# Fitting a nanobody to a Nocardia ANTAR domain-containing protein

How can a binder cover exposed hydrophobic side chains while accommodating the charged and polar groups among them? This largely helical site on an ANTAR domain-containing protein from Nocardia poses that problem.

Target sequence: MMTSDETQHIARCVGGDRWVVSWLPGRTLSGQQAVTAMTIAATVSRTEPTEAEWSMLDNMALELGLTAREAVGMVTSEDRDIRQTPRPRRRTLE

Starting nanobody: EVQLVESGGGVVQPGGSLRLSCAASGFTISNYIMYWYRQAAGIERELIASIFDDGRAFYVDSVKGRFTISRDNSENTMYLQMNSLRAEDTGLYYCARSQFDLGRSYPRRRGGYSYWGQGTLVTVSS

Predicted structure:
Amino acid sequence: MMTSDETQHIARCVGGDRWVVSWLPGRTLSGQQAVTAMTIAATVSRTEPTEAEWSMLDNMALELGLTAREAVGMVTSEDRDIRQTPRPRRRTLE
Amino acid sequence: EVQLVESGGGVVQPGGSLRLSCAASGFTISNYIMYWYRQAAGIERELIASIFDDGRAFYVDSVKGRFTISRDNSENTMYLQMNSLRAEDTGLYYCARSQFDLGRSYPRRRGGYSYWGQGTLVTVSS
């Protein structure tokens, strides 16, 4: 299992270099893709994206076959905290 | 040209420690995600640790708390400190670099990591 203090999302190894990540249900990822998915989740949950972080999100999301907007939307829709009281953030993307 | 050279492998008793190095040339390691993989005989390579450009690290459960990934940007070198080694840690250890630069627009169309070292052998003898 792969976890981060920056997000509630997790990645689980399901055999060899095959991984599943909590915000990408139904997809099997390589280990490098799983690291990328966890990094996206940490970036979205930890801080408001800077201009550099948006560029980084574009590159990371493409490795997963997604746009940055799609990836951020999927991370936030799978975040159980999103169903609670609104949290003030400078930029909220879905 | 991009090169990755692993070193620091050797023979160690269970419970011992080793520090692996991954010397990089042809690129700046702080612009990329860097990985450690290992491969035991008859098994696929498995990811064990990674380090992001801002120093965040990810570990698989089997090594978490025992292994520490780090880097020295001035030496363009990544390290893996391995403590409390076990027989199942025996294998060939590789470093790898992500295919894309984290801060740039990219022309990449396909995954796949062509940037691997030749590996360094770690043997934990019983």
């Amino acid at each position: 299992m792969m976890t981060s203090d920056e997000t509630q999302h997790i990645a689980r190894c399901v055999g060899g270099d095959r991984w599943v990540v909590s915000w990408l249900p139904g997809r099997t990822l390589s280990g490098q893709q799983a690291v990328t998915a966890m990094t996206i989740a940490a970036t979205v949950s930890r801080t408001e994206p800077t201009e550099a972080e948006w560029s980084m999100l574009d590159n990371m999301a493409l490795e997963l076959g997604l746009t940055a907007r799609e990836a951020v939307g999927m991370v936030t829709s799978e975040d159980r905290d999103i169903r609670q009281t609104p949290r003030p953030r400078r930029r909220t993307l879905e | 040209e991009v090169q990755l050279v692993e070193s620091g492998g050797g023979v160690v008793q269970p419970g011992g420690s080793l520090r692996l190095s991954c010397a990089a040339s042809g690129f700046t390691i702080s612009n990329y995600i860097m990985y450690w993989y290992r491969q035991a005989a008859g098994i696929e390579r498995e990811l064990i640790a990674s380090i992001f450009d801002d120093g965040r690290a990810f570990y698989v459960d089997s090594v978490k708390g025992r292994f520490t990934i780090s880097r020295d940007n001035s030496e363009n070198t990544m390290y893996l400190q391995m403590n409390s080694l076990r027989a199942e840690d025996t294998g060939l250890y590789y470093c790898a670099r992500s295919q894309f630069d984290l801060g740039r627009s990219y022309p990449r169309r396909r995954g796949g990591y062509s940037y691997w070292g030749q590996g360094t052998l770690v043997t934990v003898s019983s």

All structures and binding outcomes here are computed, not measured. Numbering is sequential along each chain. Each candidate modifies the baseline, the best design so far.

## Arg56Glu, Phe58Val

Do glutamate in place of Arg56 and valine in place of Phe58 bring about stronger binding than the starting design's?

Prediction: No, binding weakens. In CDR2, Arg56 sits near the target's like-charged Arg46, while Phe58 covers target Met2, Ser4, Met38 and Thr39. Losing the ring may outweigh any relief of repulsion, but the candidate cannot be placed reliably.

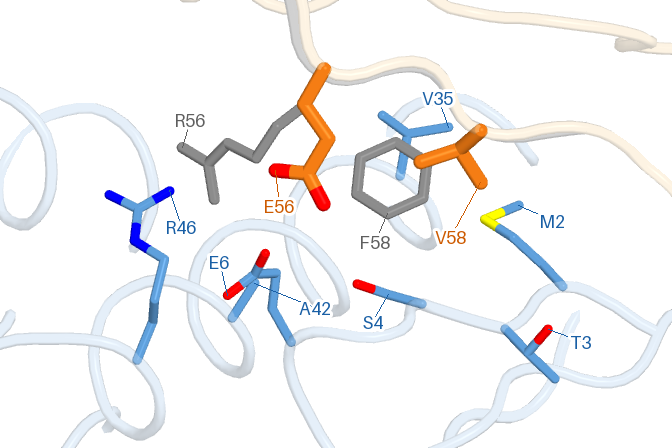
Phe58Val and Arg56Glu overlaid on the earlier pose near target Met2 and Arg46, with old side chains gray, new ones orange and target residues blue. The close-ups each come from a single predicted structure, whose polar contacts are dashed; the description keeps to bonds found in a majority of the models.

## Tyr35Asn, Arg56Asp, Arg104Gln

Would asparagine in place of Tyr35, aspartate in place of Arg56 and glutamine in place of Arg104 make the binder better?

Prediction: Probably not; it looks worse. CDR1's Tyr35 rests against target Gln32 and Val35, and CDR3's Arg104 makes a backbone hydrogen bond to target Asn59. Asparagine may be too small to replace the ring, though no dependable structure emerges.

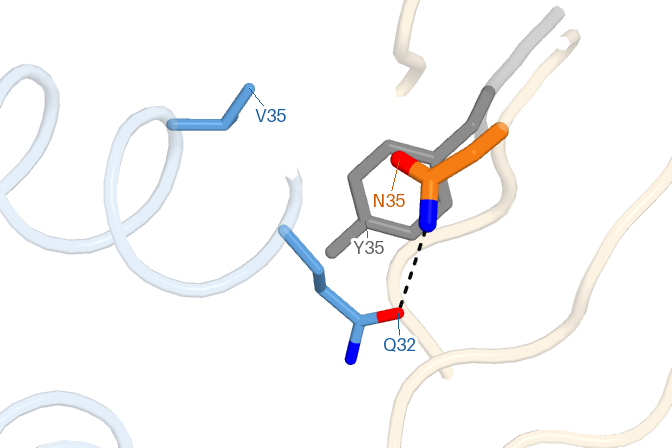
Tyr35Asn beside target Gln32 and Val35.

## Ser50Gly, Arg56Glu, Tyr106Phe

Are glycine in place of Ser50, glutamate in place of Arg56 and phenylalanine in place of Tyr106 an upgrade?

Prediction: No, a downgrade. In the baseline, CDR2's Ser50 touches target Val35, and CDR3's Tyr106 meets target Asn59 and Leu62. The new contacts are uncertain. Every setback so far includes an acid at binder position 56, but never alone.

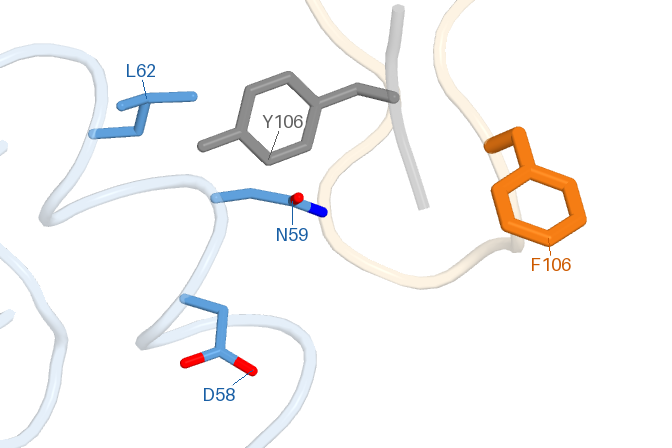
Tyr106Phe overlaid on the earlier pose, near target Asn59 and Leu62.

## Phe52Thr, Arg104Ser

Do threonine in place of Phe52 and serine in place of Arg104 strengthen binding?

Prediction: Yes, much stronger binding results, and both enter the baseline. CDR2's position 52 still touches target Thr39, and Ser104 keeps the backbone bond to target Asn59. Binder Arg56 gains contact with target Ala42, while CDR3's Asp101 and Leu102 lose contacts. Smaller side chains may let the loops settle better, though neither mutation can be credited separately.

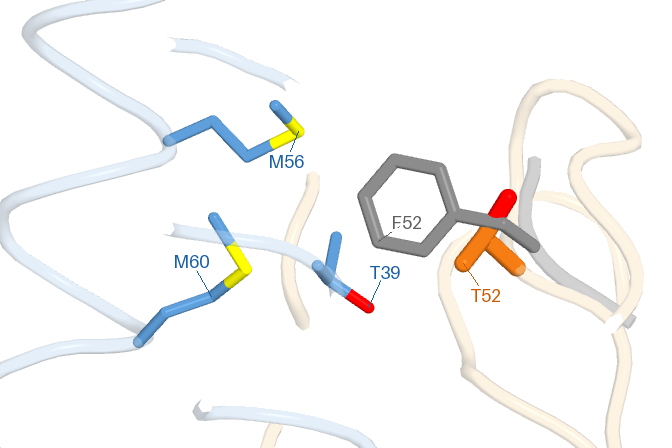
Phe52Thr near target Thr39, Met56 and Met60.

## Ser50Tyr, Phe58Leu, Arg108Tyr

Would tyrosine in place of Ser50, leucine in place of Phe58 and tyrosine in place of Arg108 improve the binder?

Prediction: Probably not; it looks far worse. Tyr50 adds contact with target Met2, but Leu58 retains only target Ser4 from the ring's broad footprint, plausibly the main cost. Framework Lys64 also loses its hydrogen bond to target Thr3. CDR3's position 108 stays peripheral.

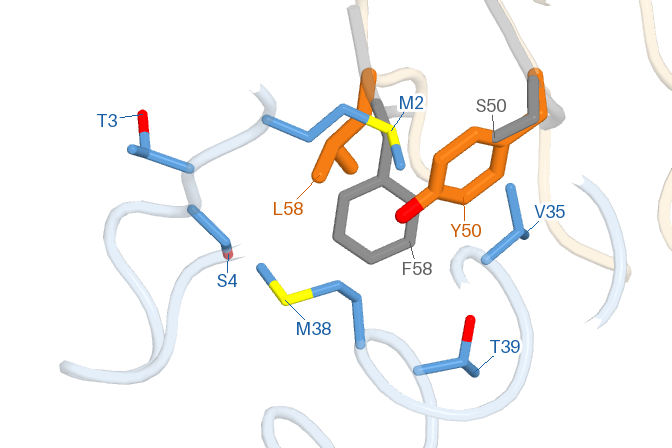
Phe58Leu and Ser50Tyr near target Met2, Ser4 and Val35.

## Ser50Ile, Ala96Thr

Are isoleucine in place of Ser50 and threonine in place of Ala96 an upgrade over the baseline?

Prediction: No, a large downgrade. The nanobody sits differently, with position 50 leaving target Val35 for Met56 and Met60. CDR3's position 96 only grazes the target before and after. The original arrangement may lack room for isoleucine.

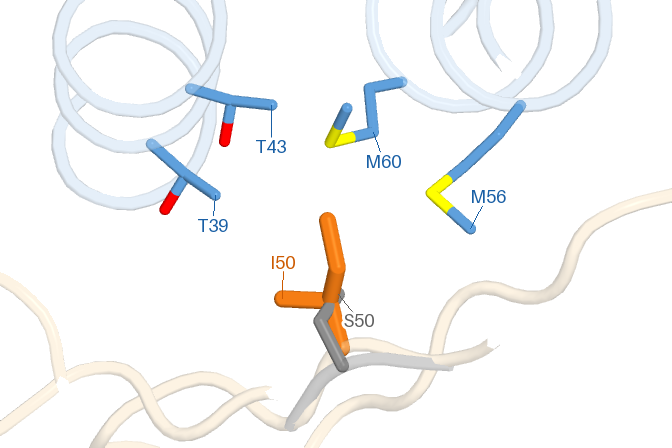
Ser50Ile near target Met56 and Met60, with the old binder overlaid on the new pose.

## Thr52Tyr, Phe100Arg, Arg108Tyr

Do tyrosine in place of Thr52, arginine in place of Phe100 and tyrosine in place of Arg108 tighten binding?

Prediction: No, binding weakens greatly. Baseline Thr52 meets target Thr39, and CDR3's Phe100 lies against target Glu63. Arginine could in principle pair with that glutamate, but no trustworthy complex results. Restored bulk at binder position 52 is one possible cause.

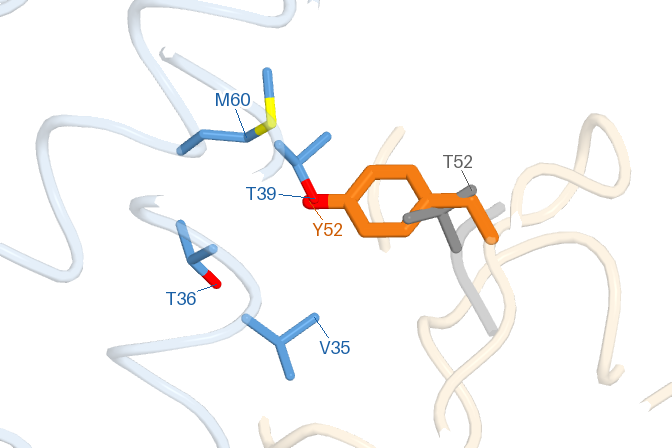
Thr52Tyr near target Val35, Thr39 and Met60.

## Tyr35Trp, Arg108Leu, Ser114Thr

Would tryptophan in place of Tyr35, leucine in place of Arg108 and threonine in place of Ser114 make a better binder?

Prediction: Probably not; it looks much worse. Binder Tyr35 and CDR3's Ser114 both engage target Gln32, by packing and hydrogen bonding respectively. Tryptophan may crowd this spot, although the candidate's placement is too uncertain to tell.

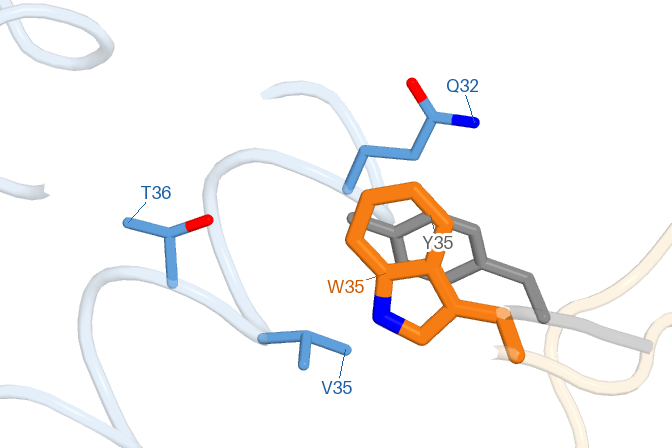
Tyr35Trp beside target Gln32, Val35 and Thr36.

## Arg56Phe, Ser104Gln, Ser114Thr

Are phenylalanine in place of Arg56, glutamine in place of Ser104 and threonine in place of Ser114 an upgrade?

Prediction: No, a downgrade. In this baseline Arg56 forms a salt bridge with target Glu6. Phenylalanine lies against target Glu6, Ala42 and Arg46 but cannot pair charges, a likely cost. Both mutated CDR3 positions keep their hydrogen bonds, while framework Tyr37 loses its bond to target Asp17.

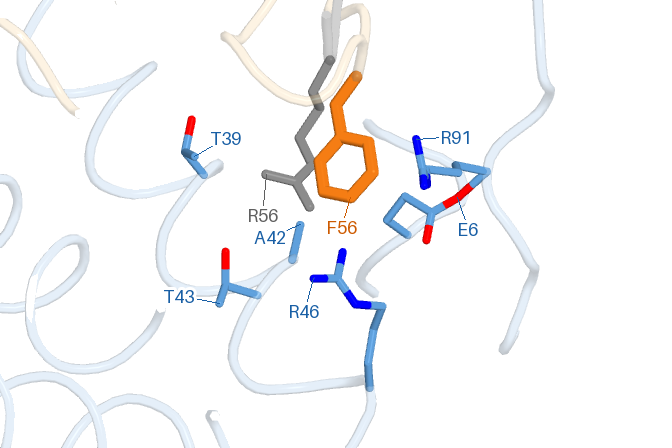
Arg56Phe near target Glu6, Ala42 and Arg46.

## Ser114Thr

Does threonine in place of Ser114, alone, bring about stronger binding?

Prediction: No; binding roughly matches the baseline, which keeps serine. The hydrogen bond to target Gln32 disappears with no steady replacement, suggesting that it contributes little.

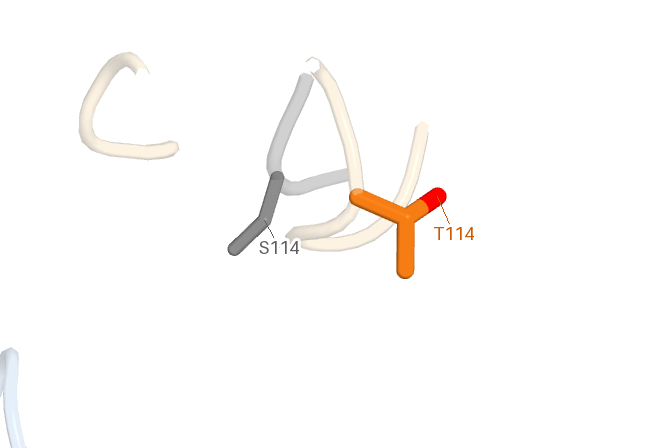
Ser114Thr with the old binder overlaid on the new pose and no target residue close enough to draw.

## Asp53Asn, Gln99Gly, Ser114Thr

Would asparagine in place of Asp53, glycine in place of Gln99 and threonine in place of Ser114 improve the binder?

Prediction: Probably, yes, and all three are kept. Thr114 now nestles against target Gln32 as well as hydrogen bonding to it. CDR2's position 53 still skims target Met56, and CDR3's position 99 has no lasting contact either way. Since threonine alone is neutral, its companions presumably help indirectly.

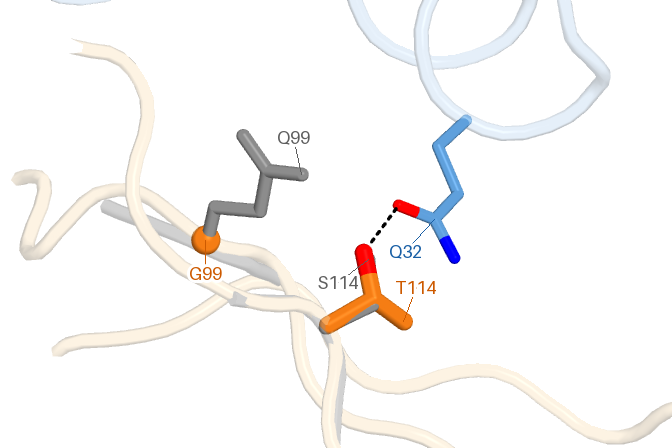
Ser114Thr and Gln99Gly with target Gln32.

## Tyr35Ala, Asn53Leu

Are alanine in place of Tyr35 and leucine in place of Asn53 an upgrade?

Prediction: No, a downgrade. Leu53 settles against target Met56 and CDR3 gains contacts, but Ala35 no longer reaches target Gln32 or Val35. The missing ring seems to outweigh those gains.

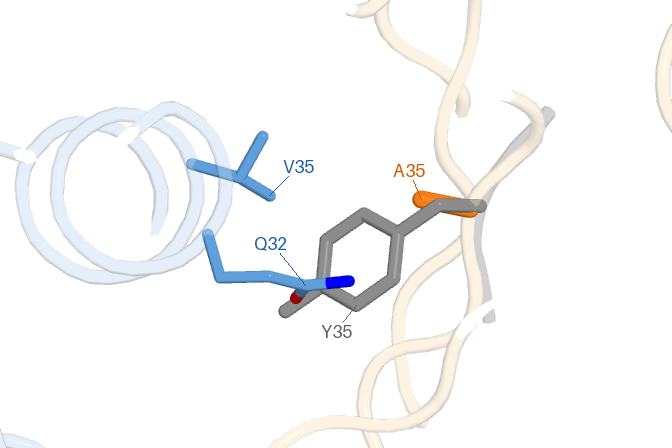
Tyr35Ala with target Gln32 and Val35.

## Asn53Tyr, Arg56Ser, Leu102Trp

Do tyrosine in place of Asn53, serine in place of Arg56 and tryptophan in place of Leu102 strengthen binding?

Prediction: No, binding weakens. Tyr53 hydrogen bonds to target Thr43, and Trp102 trades a backbone bond to target Asn59 for packing against Asn59 and Met60. However, Ser56 forfeits the salt bridge to target Glu6, and framework contacts recede, losses that may dominate.

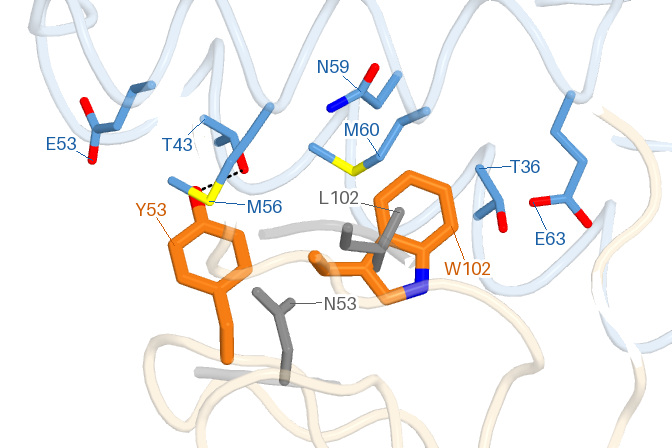
Leu102Trp and Asn53Tyr near target Thr43, Asn59 and Met60.

## Thr52Glu, Arg56Gly, Tyr59Arg

Would glutamate in place of Thr52, glycine in place of Arg56 and arginine in place of Tyr59 make the binder better?

Prediction: Probably not; it looks worse. Within CDR2, Glu52 still meets target Thr39 and position 59 remains marginal. Gly56 gives up target Glu6 and Ala42, again suggesting that arginine is useful there.

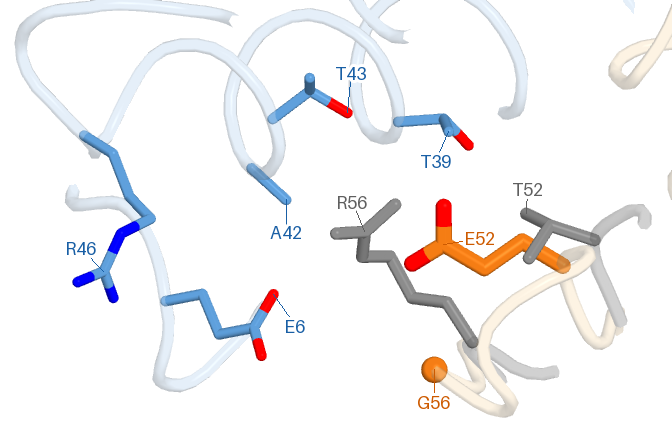
Arg56Gly and Thr52Glu near target Glu6, Thr39 and Ala42.

## Phe100Leu

Is leucine in place of Phe100 an upgrade over the baseline?

Prediction: Yes, it's an upgrade, and it is carried forward. Leu100 keeps contact with target Glu63 and adds Met60, while binder Leu102 now reaches target Met56 and Met60. A compact aliphatic side chain apparently fits beside these flexible methionines better than a rigid ring.

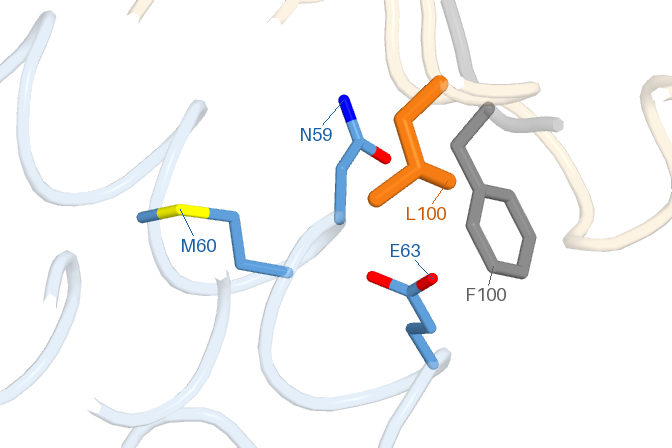
Phe100Leu beside target Asn59, Met60 and Glu63.

## Asp54Thr, Ala57Thr, Arg110Asn

Do threonine in place of Asp54, threonine in place of Ala57 and asparagine in place of Arg110 tighten binding?

Prediction: Yes, stronger binding results, and all three join the baseline. Neither CDR2 position, 54 or 57, holds a steady contact before or after, and CDR3's position 110 loses its hydrogen bond to the backbone of target Leu62. The contacts do not explain this gain.

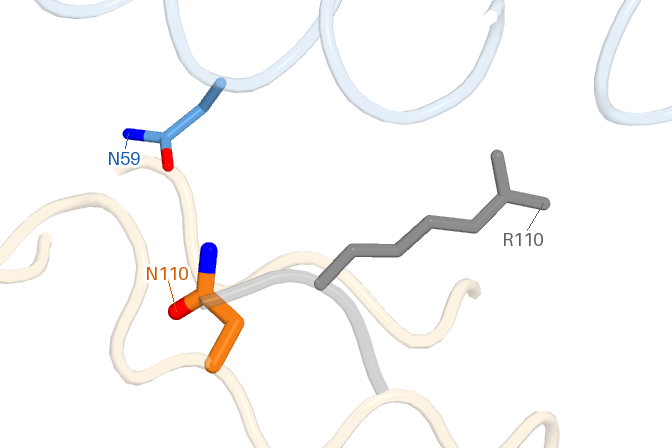
Arg110Asn near target Asn59, with the old binder overlaid on the new pose.

## Phe58Gly

Would glycine in place of Phe58 make the binder better?

Prediction: Probably not; it looks far worse. The ring spans target Ser4, Val35, Met38 and Thr39, and glycine holds none of them. Binder Tyr37 and Leu100 also lose packing, suggesting that Phe58 steadies the wider interface.

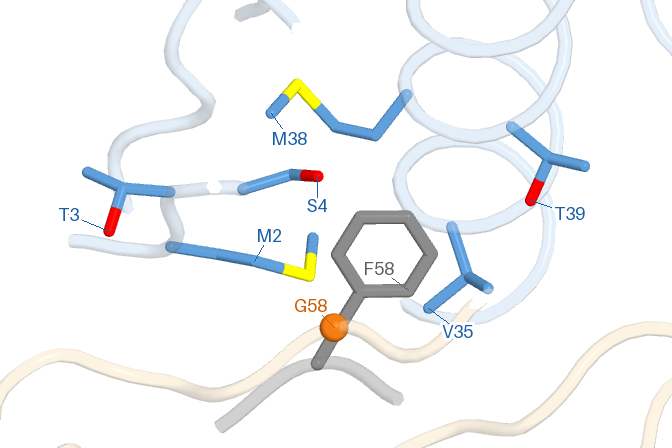
Phe58Gly near target Ser4, Val35, Met38 and Thr39.

## What does this target want from a binder?

The best design carries Phe52Thr, Asp53Asn, Asp54Thr, Ala57Thr, Gln99Gly, Phe100Leu, Arg104Ser, Arg110Asn and Ser114Thr. Its interface is confidently modelled, and its predicted binding is far better than the starting design's.

Final sequence: EVQLVESGGGVVQPGGSLRLSCAASGFTISNYIMYWYRQAAGIERELIASITNTGRTFYVDSVKGRFTISRDNSENTMYLQMNSLRAEDTGLYYCARSGLDLGSSYPRRNGGYTYWGQGTLVTVSS

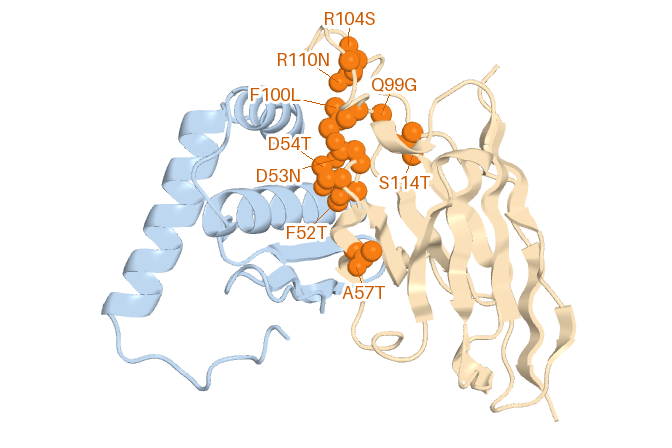
The final complex, with the target pale blue, the binder pale orange and mutated side chains as orange spheres.

The predictions favor an aromatic core, with binder Phe58 over target Val35, Met38 and Thr39, and binder Tyr35 against target Gln32 and Val35. Around it, they favor binder Arg56 paired with target Glu6, leucines at binder positions 100 and 102 along the helix bearing target Met56, Met60 and Glu63, and small residues at binder positions 50 and 52. Framework Tyr37, Glu44 and Lys64 add polar links to target Asp17, Arg18 and Thr3, respectively.

The clearest thing to avoid is removing the Phe58 ring. Replacing binder Tyr35 or Arg56, or enlarging Ser50 or Thr52, also accompanies weaker predicted binding, although always alongside other mutations.